Client: The target is Homologous-pairing protein 2 homolog: MSKSKDAGAASIILNYLNVKNRPYSAQDVFGNLQKQHGLGKTAVVKAMELLAQQGKIREKVYGKQKIYFADQSQFTDVSDTELKSMDGKISELNSQIQGVQQDCRQLDADK

The starting minibinder is: SLREKLKELKKEAIYFEADRELRVLNRAYFGEEEDNETEEQYEIYERKKREIERKTKRKIEEVDRQ

Backbone model:
């Protein structure tokens, strides 16, 4: 029962790090995931250490600070595709902003 | 309100653009197969990351003033 929740924490964290693909401390991951997933800090720390021990994520130590990031071998060609997809989303958001700005101007004009 | 919707869209775009900048930064320091993780490189990375975060915070504050 409690073991299944710990396995869930590791899976959530692994997916989060793979999707974000940037370095985080355990505190950063805890702060980013606690609202959405309700993960305690101890569970996050244990899961991140386990994932690093298993080789599923990378750990690097700088003095007292531990930094974790996704295993980079999985991202050879995906990074360029990912950036193109993000550019498309930015263009879409800017178009939505322009549309809503025009609506705001129309409402002001109707006053 | 429509003006609040506009603010939320502007913030979403600002955060997404920051995320893209951070992805590019992360690829420069962690996306390659080379293990070039010296303390000096990490400190340069952290400074550039904080610059992106500070720029993003300023942009969000500007939207909130509208």
């Amino acid at each position: 029962m409690s073991k299944s929740k710990d396995a869930g924490a590791a899976s959530i964290i692994l997916n989060y790090l793979n999707v974000k693909n940037r370095p985080y401390s355990a505190q950063d991951v805890f702060g980013n995931l606690q609202k959405q997933h309700g993960l305690g800090k101890t569970a996050v720390v244990k899961a991140m250490e386990l994932l690093a021990q298993q080789g599923k994520i990378r750990e690097k130590v700088y003095g007292k600070q531990k930094i974790y990031f996704a295993d980079q071998s999985q991202f050879t060609d995906v990074s360029d595709t990912e950036l193109k997809s993000m550019d498309g989303k930015i263009s879409e958001l800017n178009s939505q902003i322009q549309g809503v700005q025009q609506d705001c101007r129309q409402l002001d004009a109707d006053k | 309100s429509l003006r609040e919707k506009l603010k939320e869209l502007k913030k979403e775009a600002i955060y997404f653009e920051a995320d893209r900048e951070l992805r590019v930064l992360n690829r420069a320091y962690f996306g390659e197969e080379e293990d070039n993780e010296t303390e000096e490189q990490y400190e340069i990375y952290e400074r550039k990351k904080r610059e992106i975060e500070r720029k993003t915070k300023r942009k969000i504050e500007e939207v909130d003033r509208q």

Consultant: All structures here are computed, and each effect comes from comparing predicted interfaces, not from measurement.

Client: The first trial takes the starting design as the reference. Binder Leu9 touches target Gln96 and Val100, and binder Ala13 touches target Leu93. Is binding lower or higher after Leu9→Ala + Ala13→Leu?

Consultant: Neither; predicted binding is essentially the same, so the reference stays. Leu13 adds target Ile90 and Ile97, while Ala9 loses both old partners and only grazes Ile97. Gain and loss may cancel.

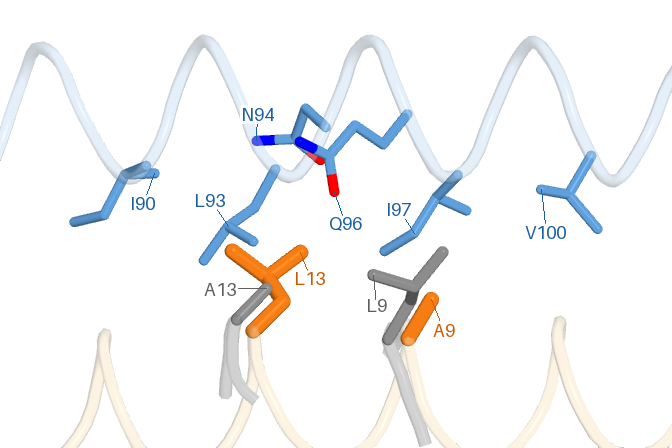
Leu9→Ala + Ala13→Leu, with old side chains gray, new ones orange, and target residues including Leu93, Ile97 and Val100 blue. Only one of the repeated predictions is pictured each time, with dashes for its possible hydrogen bonds; only those that persist from model to model count as bonds in the text.

Client: Binder Leu2 lies against target Val100, Asp103, Cys104 and Leu107, and binder Glu39 against target Tyr62. How does Leu2→Phe + Glu39→Asp affect affinity?

Consultant: No discernible effect is predicted. Phe2 keeps only Asp103 and Leu107, while Asp39 holds Tyr62 and hydrogen-bonds to the target's Gly63 backbone, perhaps compensating.

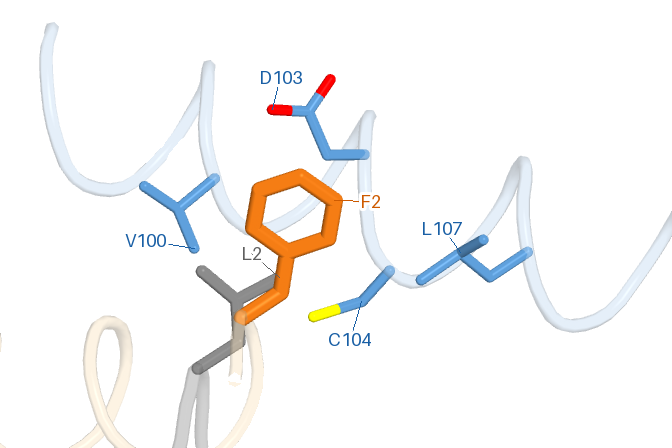
Leu2→Phe beside target Val100, Asp103, Cys104 and Leu107.

Client: In the binder's loop, Glu32 grazes target Gln72 and Glu33 has no lasting partner. Does Glu32→Leu + Glu33→Met improve recognition?

Consultant: No; modelled recognition is unaffected. Met33 reaches target Phe69 and Leu32 makes no stable contact. That added hydrophobic contact apparently counts for little.

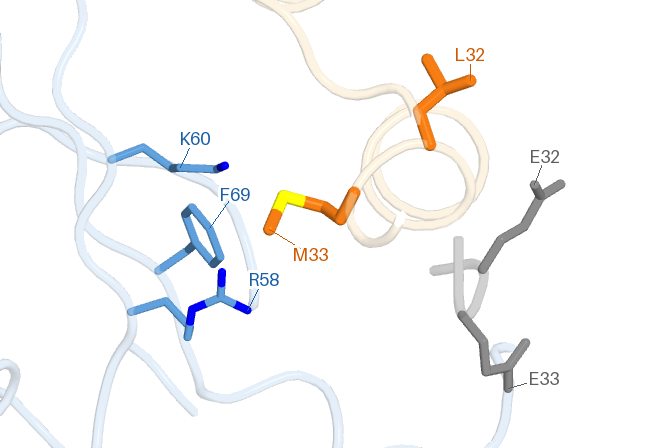
Glu32→Leu + Glu33→Met near target Arg58, Lys60 and Phe69, with the old binder overlaid on the new pose.

Client: Binder Arg20 forms a salt bridge with target Asp87 and touches Leu83, Met86 and Ile90; binder Tyr42 meets target Tyr62 and Ile67. Is Arg20→His + Tyr42→Ile an improvement or a regression?

Consultant: A predicted regression. His20 loses Leu83 and trades the salt bridge for a hydrogen bond, while Ile42 keeps its partners and adds target Pro23. Losing arginine's reach and charge is a plausible cause, though neither substitution is isolated.

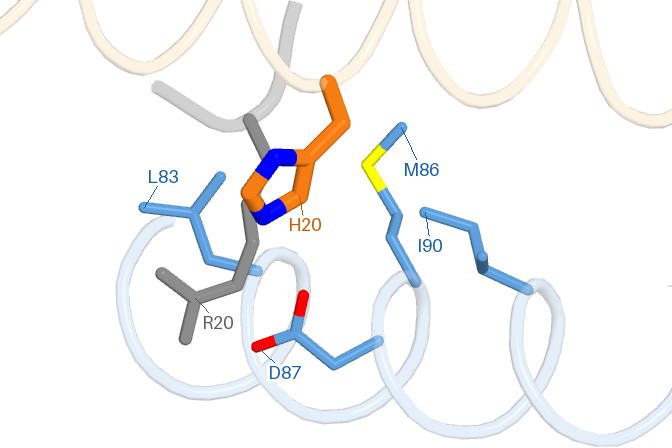
Arg20→His beside target Leu83, Met86, Asp87 and Ile90.

Client: Binder Leu2 spans target Val100 to Leu107, binder Leu6 touches target Ile97, Val100 and Gln101, and binder Glu12 touches target Leu93. After Leu2→Met + Leu6→Val + Glu12→His, does it bind more or less avidly?

Consultant: Less avidly, the prediction suggests. His12 keeps Leu93, but Val6 loses Ile97, and both Met2 and binder Leu9 come off Val100. Thinner hydrophobic cover along the target helix may be responsible.

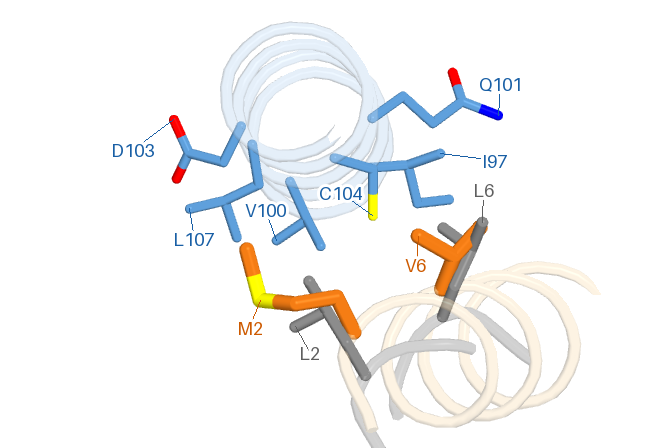
Leu2→Met + Leu6→Val along target Ile97, Val100, Gln101 and Leu107.

Client: Binder Ala13 touches target Leu93, and binder Phe16 covers target Met86, Lys89 and Ile90. Is Ala13→Leu + Phe16→Glu a stronger binder than the reference, or a weaker one?

Consultant: Neither; it is expected to bind equivalently. Leu13 adds target Ile90, Asn94 and Ile97, but Glu16 gives up Met86 and binder Lys10 leaves Ile97, possibly offsetting the gain.

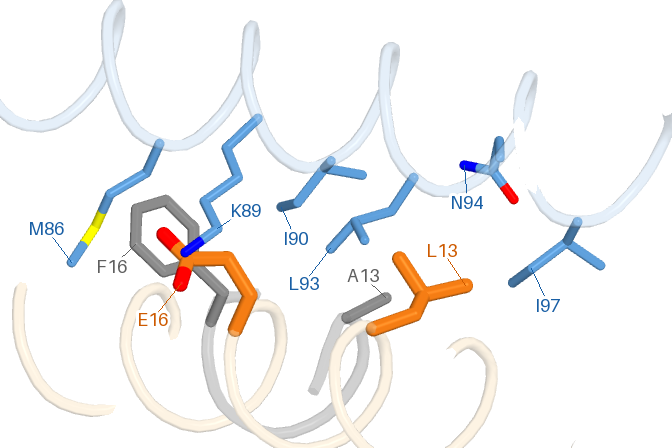
Ala13→Leu + Phe16→Glu beside target Met86, Lys89, Ile90 and Leu93.

Client: Binder Leu2 again spans target Val100 to Leu107, and binder Tyr42 rests on the target's strand residues Tyr62 and Ile67. Is binding lower or higher after Leu2→Phe + Tyr42→Asn?

Consultant: Lower, as computed. Phe2 keeps only target Asp103 and Leu107, Asn42 disengages, and binder Glu37 loses its salt bridge to target Lys60. Since Phe2 is tolerated in an earlier trial, the small, polar asparagine is the likelier cause.

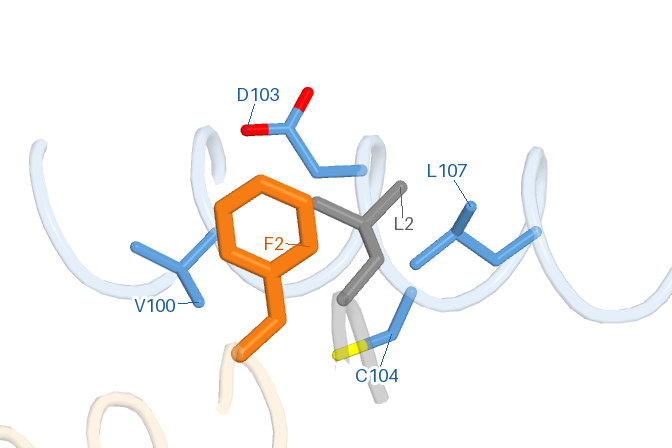
Leu2→Phe with target Val100, Asp103, Cys104 and Leu107.

Client: With binder Glu32 brushing target Gln72, and binder Tyr42 on target Tyr62 and Ile67, evaluate Glu32→Leu + Tyr42→Leu.

Consultant: Predicted affinity shows no discernible change. Leu32 only skims target Arg58, and Leu42 retains both partners, suggesting that this site needs hydrophobic bulk but not necessarily a ring.

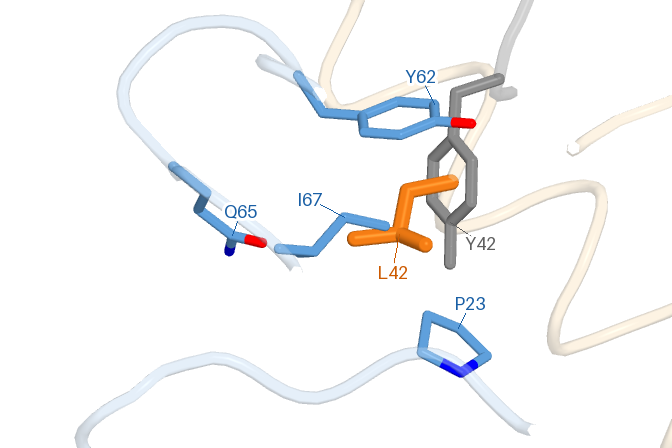
Tyr42→Leu among target Pro23, Tyr62, Gln65 and Ile67.

Client: Binder Phe16 covers target Met86, Lys89 and Ile90, while Glu46, in the binder's second helix, has no regular partner. Does Phe16→Ala + Glu46→Gln improve recognition?

Consultant: Yes, predicted recognition improves, and this becomes the reference. Ala16 only grazes target Ile90 and Leu93, and Gln46 stays unengaged, so their contacts don't explain it. Removing the ring may let neighbours settle: binder Glu12 pairs with target Lys89, and binder Arg27 switches from target Asp80 to Glu82.

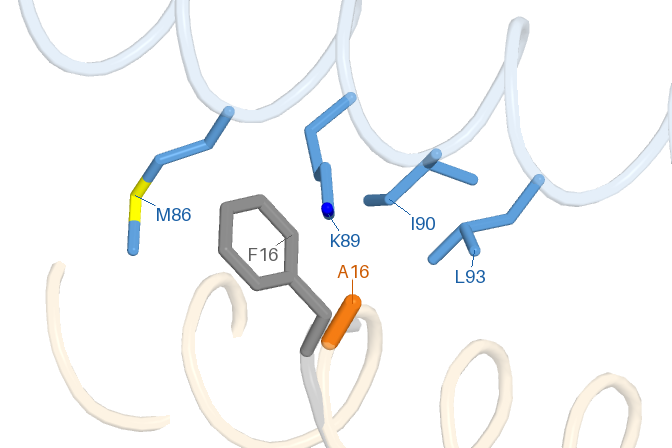
Phe16→Ala beside target Met86, Lys89, Ile90 and Leu93.

Client: Binder Asp19 has a salt bridge to target Arg22, and binder Asn36 a backbone hydrogen bond to target Tyr62. Is Asp19→Glu + Asn36→Ile an improvement or a regression?

Consultant: Neither; it is predicted to perform on par. Glu19 loses the bridge and just brushes target Met86. Ile36 keeps the backbone bond and leans on Tyr62, which may balance that loss.

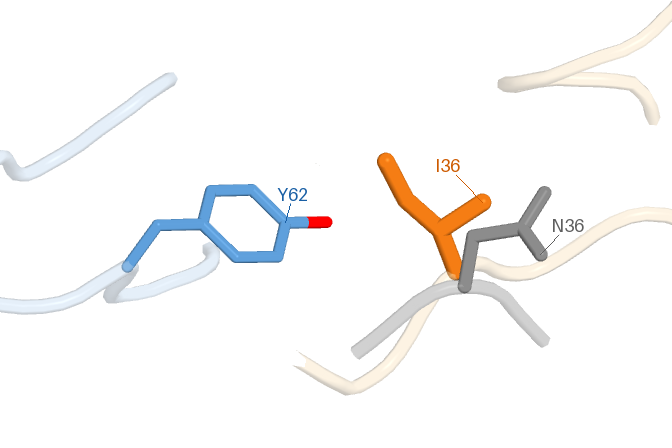
Asn36→Ile next to target Tyr62.

Client: Binder Leu2 spans target Val100 to Leu107, binder Glu12 meets target Lys89 and Leu93, and binder Phe30 touches target Pro23, Lys60, Tyr62 and Phe69. After Leu2→Met + Glu12→Tyr + Phe30→Val, is binding more or less avid?

Consultant: Apparently neither; modelled binding looks unchanged. Met2 keeps its partners, Tyr12 loses the Lys89 salt bridge, and Val30 touches target Phe69 and Gln72. Binder Tyr29 picks up Pro23 and Tyr62, perhaps standing in for the missing ring.

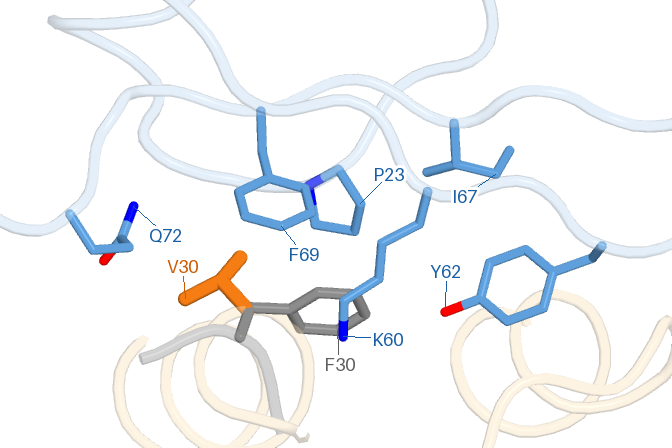
Phe30→Val among target Pro23, Tyr62, Phe69 and Gln72.

Client: Binder Ala13 touches only target Leu93, and binder Phe30 has those same partners. Does Ala13→Leu + Phe30→Leu make a stronger binder or a weaker one?

Consultant: A stronger one by prediction, and the new reference. Leu13 spans target Ile90, Leu93, Asn94 and Ile97; Leu30 meets target Asn21, Phe69 and Gln72; and binder Tyr29 engages Pro23 and Tyr62. Leu13 probably fills a hydrophobic gap, but its earlier neutral trials suggest that the accompanying substitutions matter.

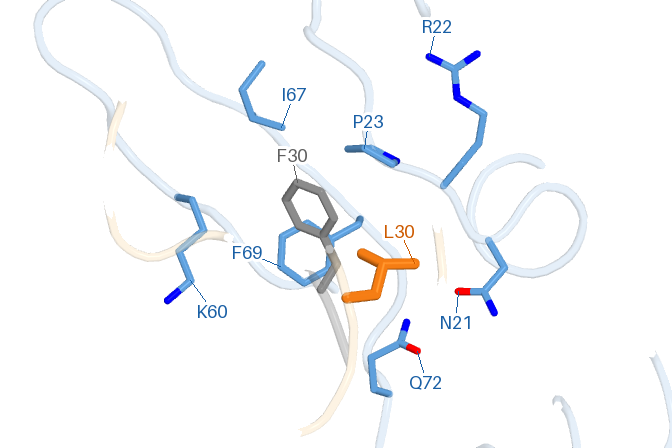
Phe30→Leu among target Asn21, Pro23, Phe69 and Gln72.

Client: Binder Leu13 now covers that patch, and binder Asn36 hydrogen-bonds to target Lys60 and Tyr62. Is binding lower or higher after Leu13→Ala + Asn36→Asp?

Consultant: Predicted binding is lower. Ala13 reaches only target Leu93, and Asp36 loses its hold on the target. Either the lost packing or the lost hydrogen bonds could account for it.

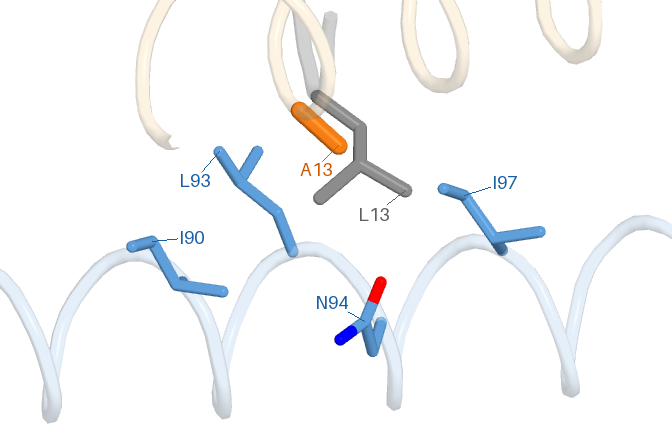
Leu13→Ala facing target Ile90, Leu93, Asn94 and Ile97.

Client: Binder Asp19 grazes target Met86, binder Tyr29 touches target Pro23 and Phe69 and hydrogen-bonds to Tyr62, and binder Asp35 is unengaged. What does Asp19→Glu + Tyr29→Phe + Asp35→Phe do to affinity?

Consultant: Computed affinity increases, making this the reference. Phe29 rests on Pro23 and Tyr62, Glu19 still grazes Met86, and Phe35 finds no lasting partner. The gain may be indirect, since binder Arg27 adds target Asp80 and Leu83, and binder Asn36 adds a backbone bond to target Lys60. No single substitution can be credited.

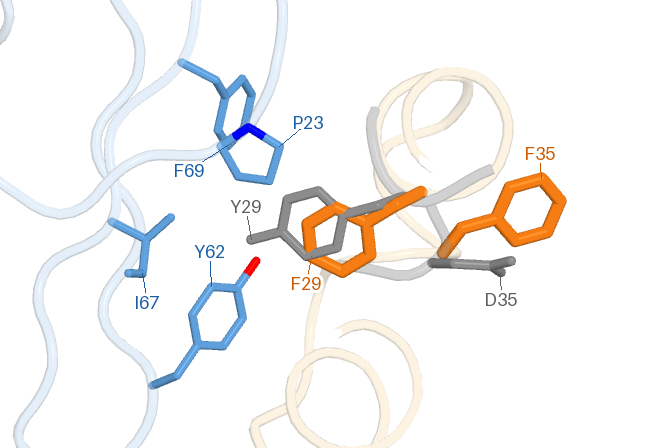
Tyr29→Phe + Asp35→Phe with target Pro23, Tyr62, Ile67 and Phe69.

Client: Binder Leu2 now touches target Asp103 and Leu107, and binder Phe29 touches target Pro23 and Tyr62. Does Leu2→Ile + Phe29→Ile improve recognition?

Consultant: No, predicted recognition worsens. Ile2 adds target Val100 and Cys104, and Ile29 adds target Phe69, so their contacts don't explain the decline. The cost may lie nearby, where binder Asn26 and Leu30 leave target Arg22, and binder Arg27 loses its bridge to target Glu82.

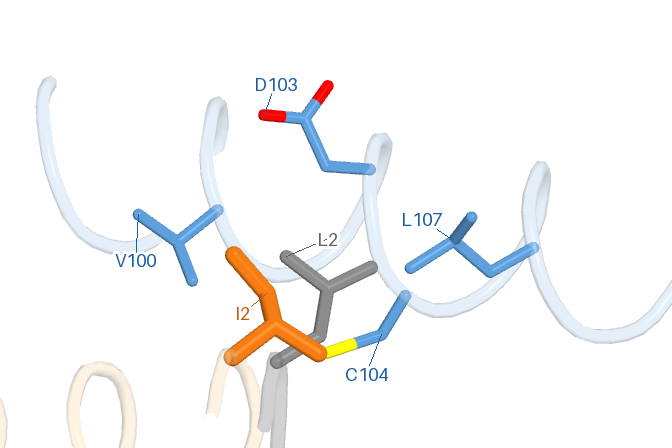
Leu2→Ile beside target Val100, Asp103, Cys104 and Leu107.

Client: Binder Glu19 skims target Met86, and binder Leu30 sits among target Arg22, Pro23, Phe69 and Gln72. Is Glu19→Ile + Leu30→Trp an improvement or a regression?

Consultant: A regression, as modelled. Ile19 still skims Met86. Trp30 takes Pro23, Phe69 and target Tyr62, while binder Phe29 loses both its partners, suggesting that the large ring crowds out its neighbour.

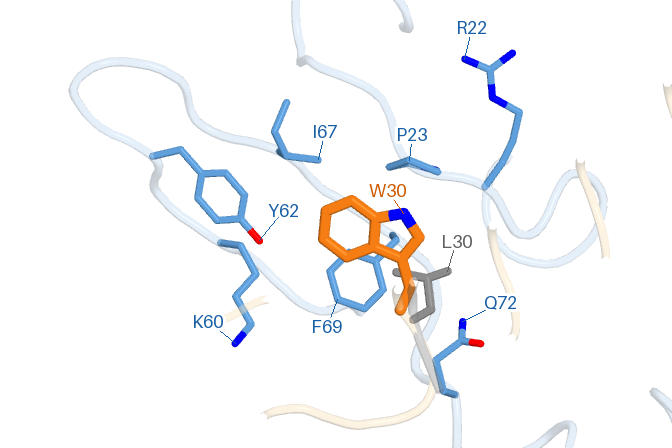
Leu30→Trp among target Arg22, Pro23, Tyr62 and Phe69.

Client: Binder Glu12 touches target Leu93, binder Arg27 pairs with target Asp80 and Glu82 and touches Leu83, and binder Glu39 meets target Tyr62. After Glu12→Arg + Arg27→Phe + Glu39→Asp, is binding more or less avid?

Consultant: Neither, it seems; predicted binding is unchanged. Arg12 keeps Leu93, Phe27 lies on target Ser79 and Leu83, and Asp39 adds a bond to the target's Gly63 backbone. These contacts may make up for the lost salt bridges.

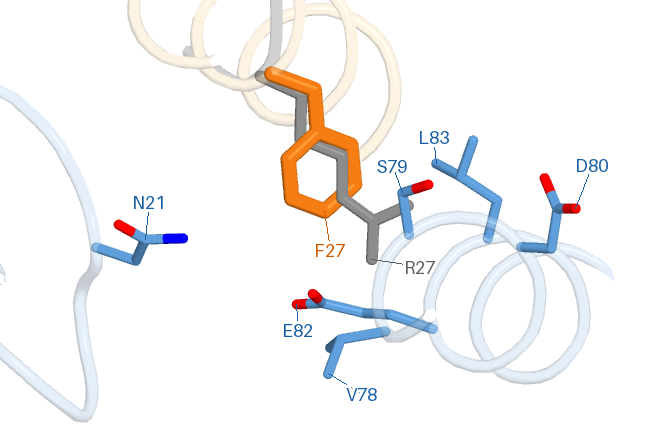
Arg27→Phe near target Ser79, Asp80, Glu82 and Leu83.

Client: Binder Arg3 brushes target Cys104, and binder Leu9 touches target Gln96 and Ile97. Is Arg3→Ala + Leu9→Val stronger or weaker than the reference?

Consultant: Neither; computed binding is equivalent. Ala3 loses contact, Val9 keeps Ile97, and binder Lys10 joins it there. Both positions appear to tolerate smaller side chains.

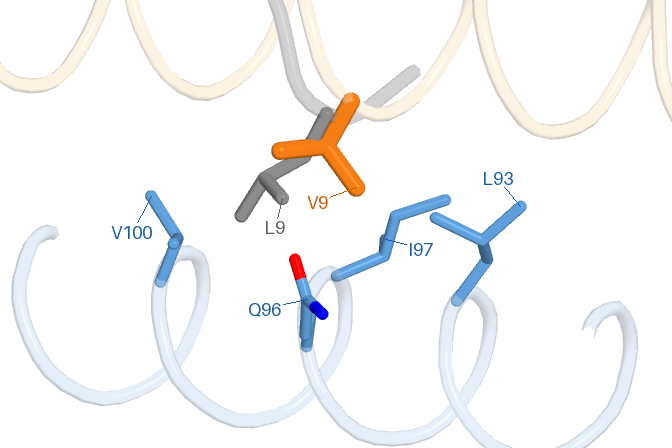
Leu9→Val beside target Leu93, Gln96, Ile97 and Val100.

Client: Binder Leu13 covers target Ile90, Leu93, Asn94 and Ile97; binder Leu30 meets target Arg22, Pro23, Phe69 and Gln72; and binder Glu33 forms salt bridges with target Arg58 and Lys60. Is binding lower or higher after Leu13→Ala + Leu30→Phe + Glu33→Asp?

Consultant: Far lower, by prediction. Phe30 keeps the same partners, but Ala13 retains only Leu93 and the shorter Asp33 loses both bridges. Weakening the helix and strand contacts together probably explains the large drop.

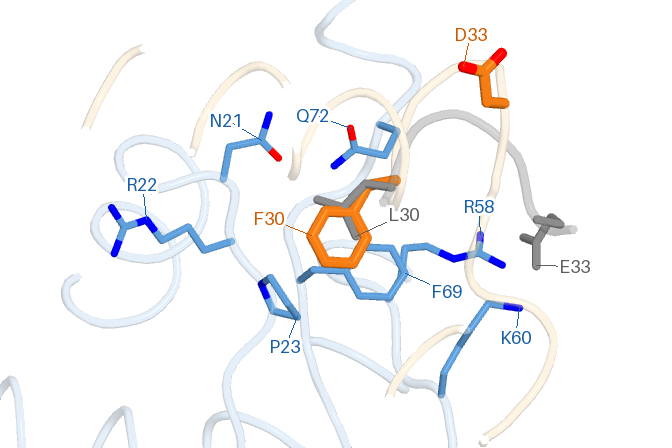
Leu30→Phe + Glu33→Asp near target Pro23, Arg58, Lys60 and Phe69.

Client: Which design is best overall?

Consultant: The one carrying Ala13→Leu + Phe16→Ala + Asp19→Glu + Tyr29→Phe + Phe30→Leu + Asp35→Phe + Glu46→Gln. It is predicted to bind far better than the start, with a confidently modelled interface.

Its sequence is: SLREKLKELKKELIYAEAERELRVLNRAFLGEEEFNETEEQYEIYQRKKREIERKTKRKIEEVDRQ

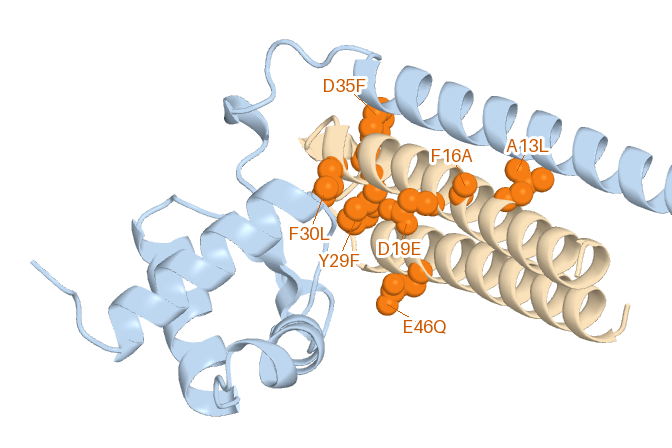
The whole final complex, with the target pale blue, the binder pale orange, and side chains that differ from the start as orange spheres.

Client: What does this target want from a binder?

Consultant: Along the target's helix, the predictions favor leucines at binder positions 6 and 13, covering the hydrophobic stripe from target Ile90 to Val100. They also favor a small residue at binder position 16, and arginine at 20 opposite target Asp87.

At the target's strands and the loop around its Pro23, they favor binder Phe29 beside a medium-sized Leu30, plus a bulky side chain such as tyrosine or leucine at 42. Binder Glu33 reaches target Arg58 and Lys60, and binder Asn36 hydrogen-bonds to target Lys60 and Tyr62.

In the binder, they argue against shrinking Leu6, Leu13, Arg20 or Glu33, and against isoleucine at 29, tryptophan at 30, aspartate at 36 or asparagine at 42. Every trial combines substitutions, so each of these preferences is an inference.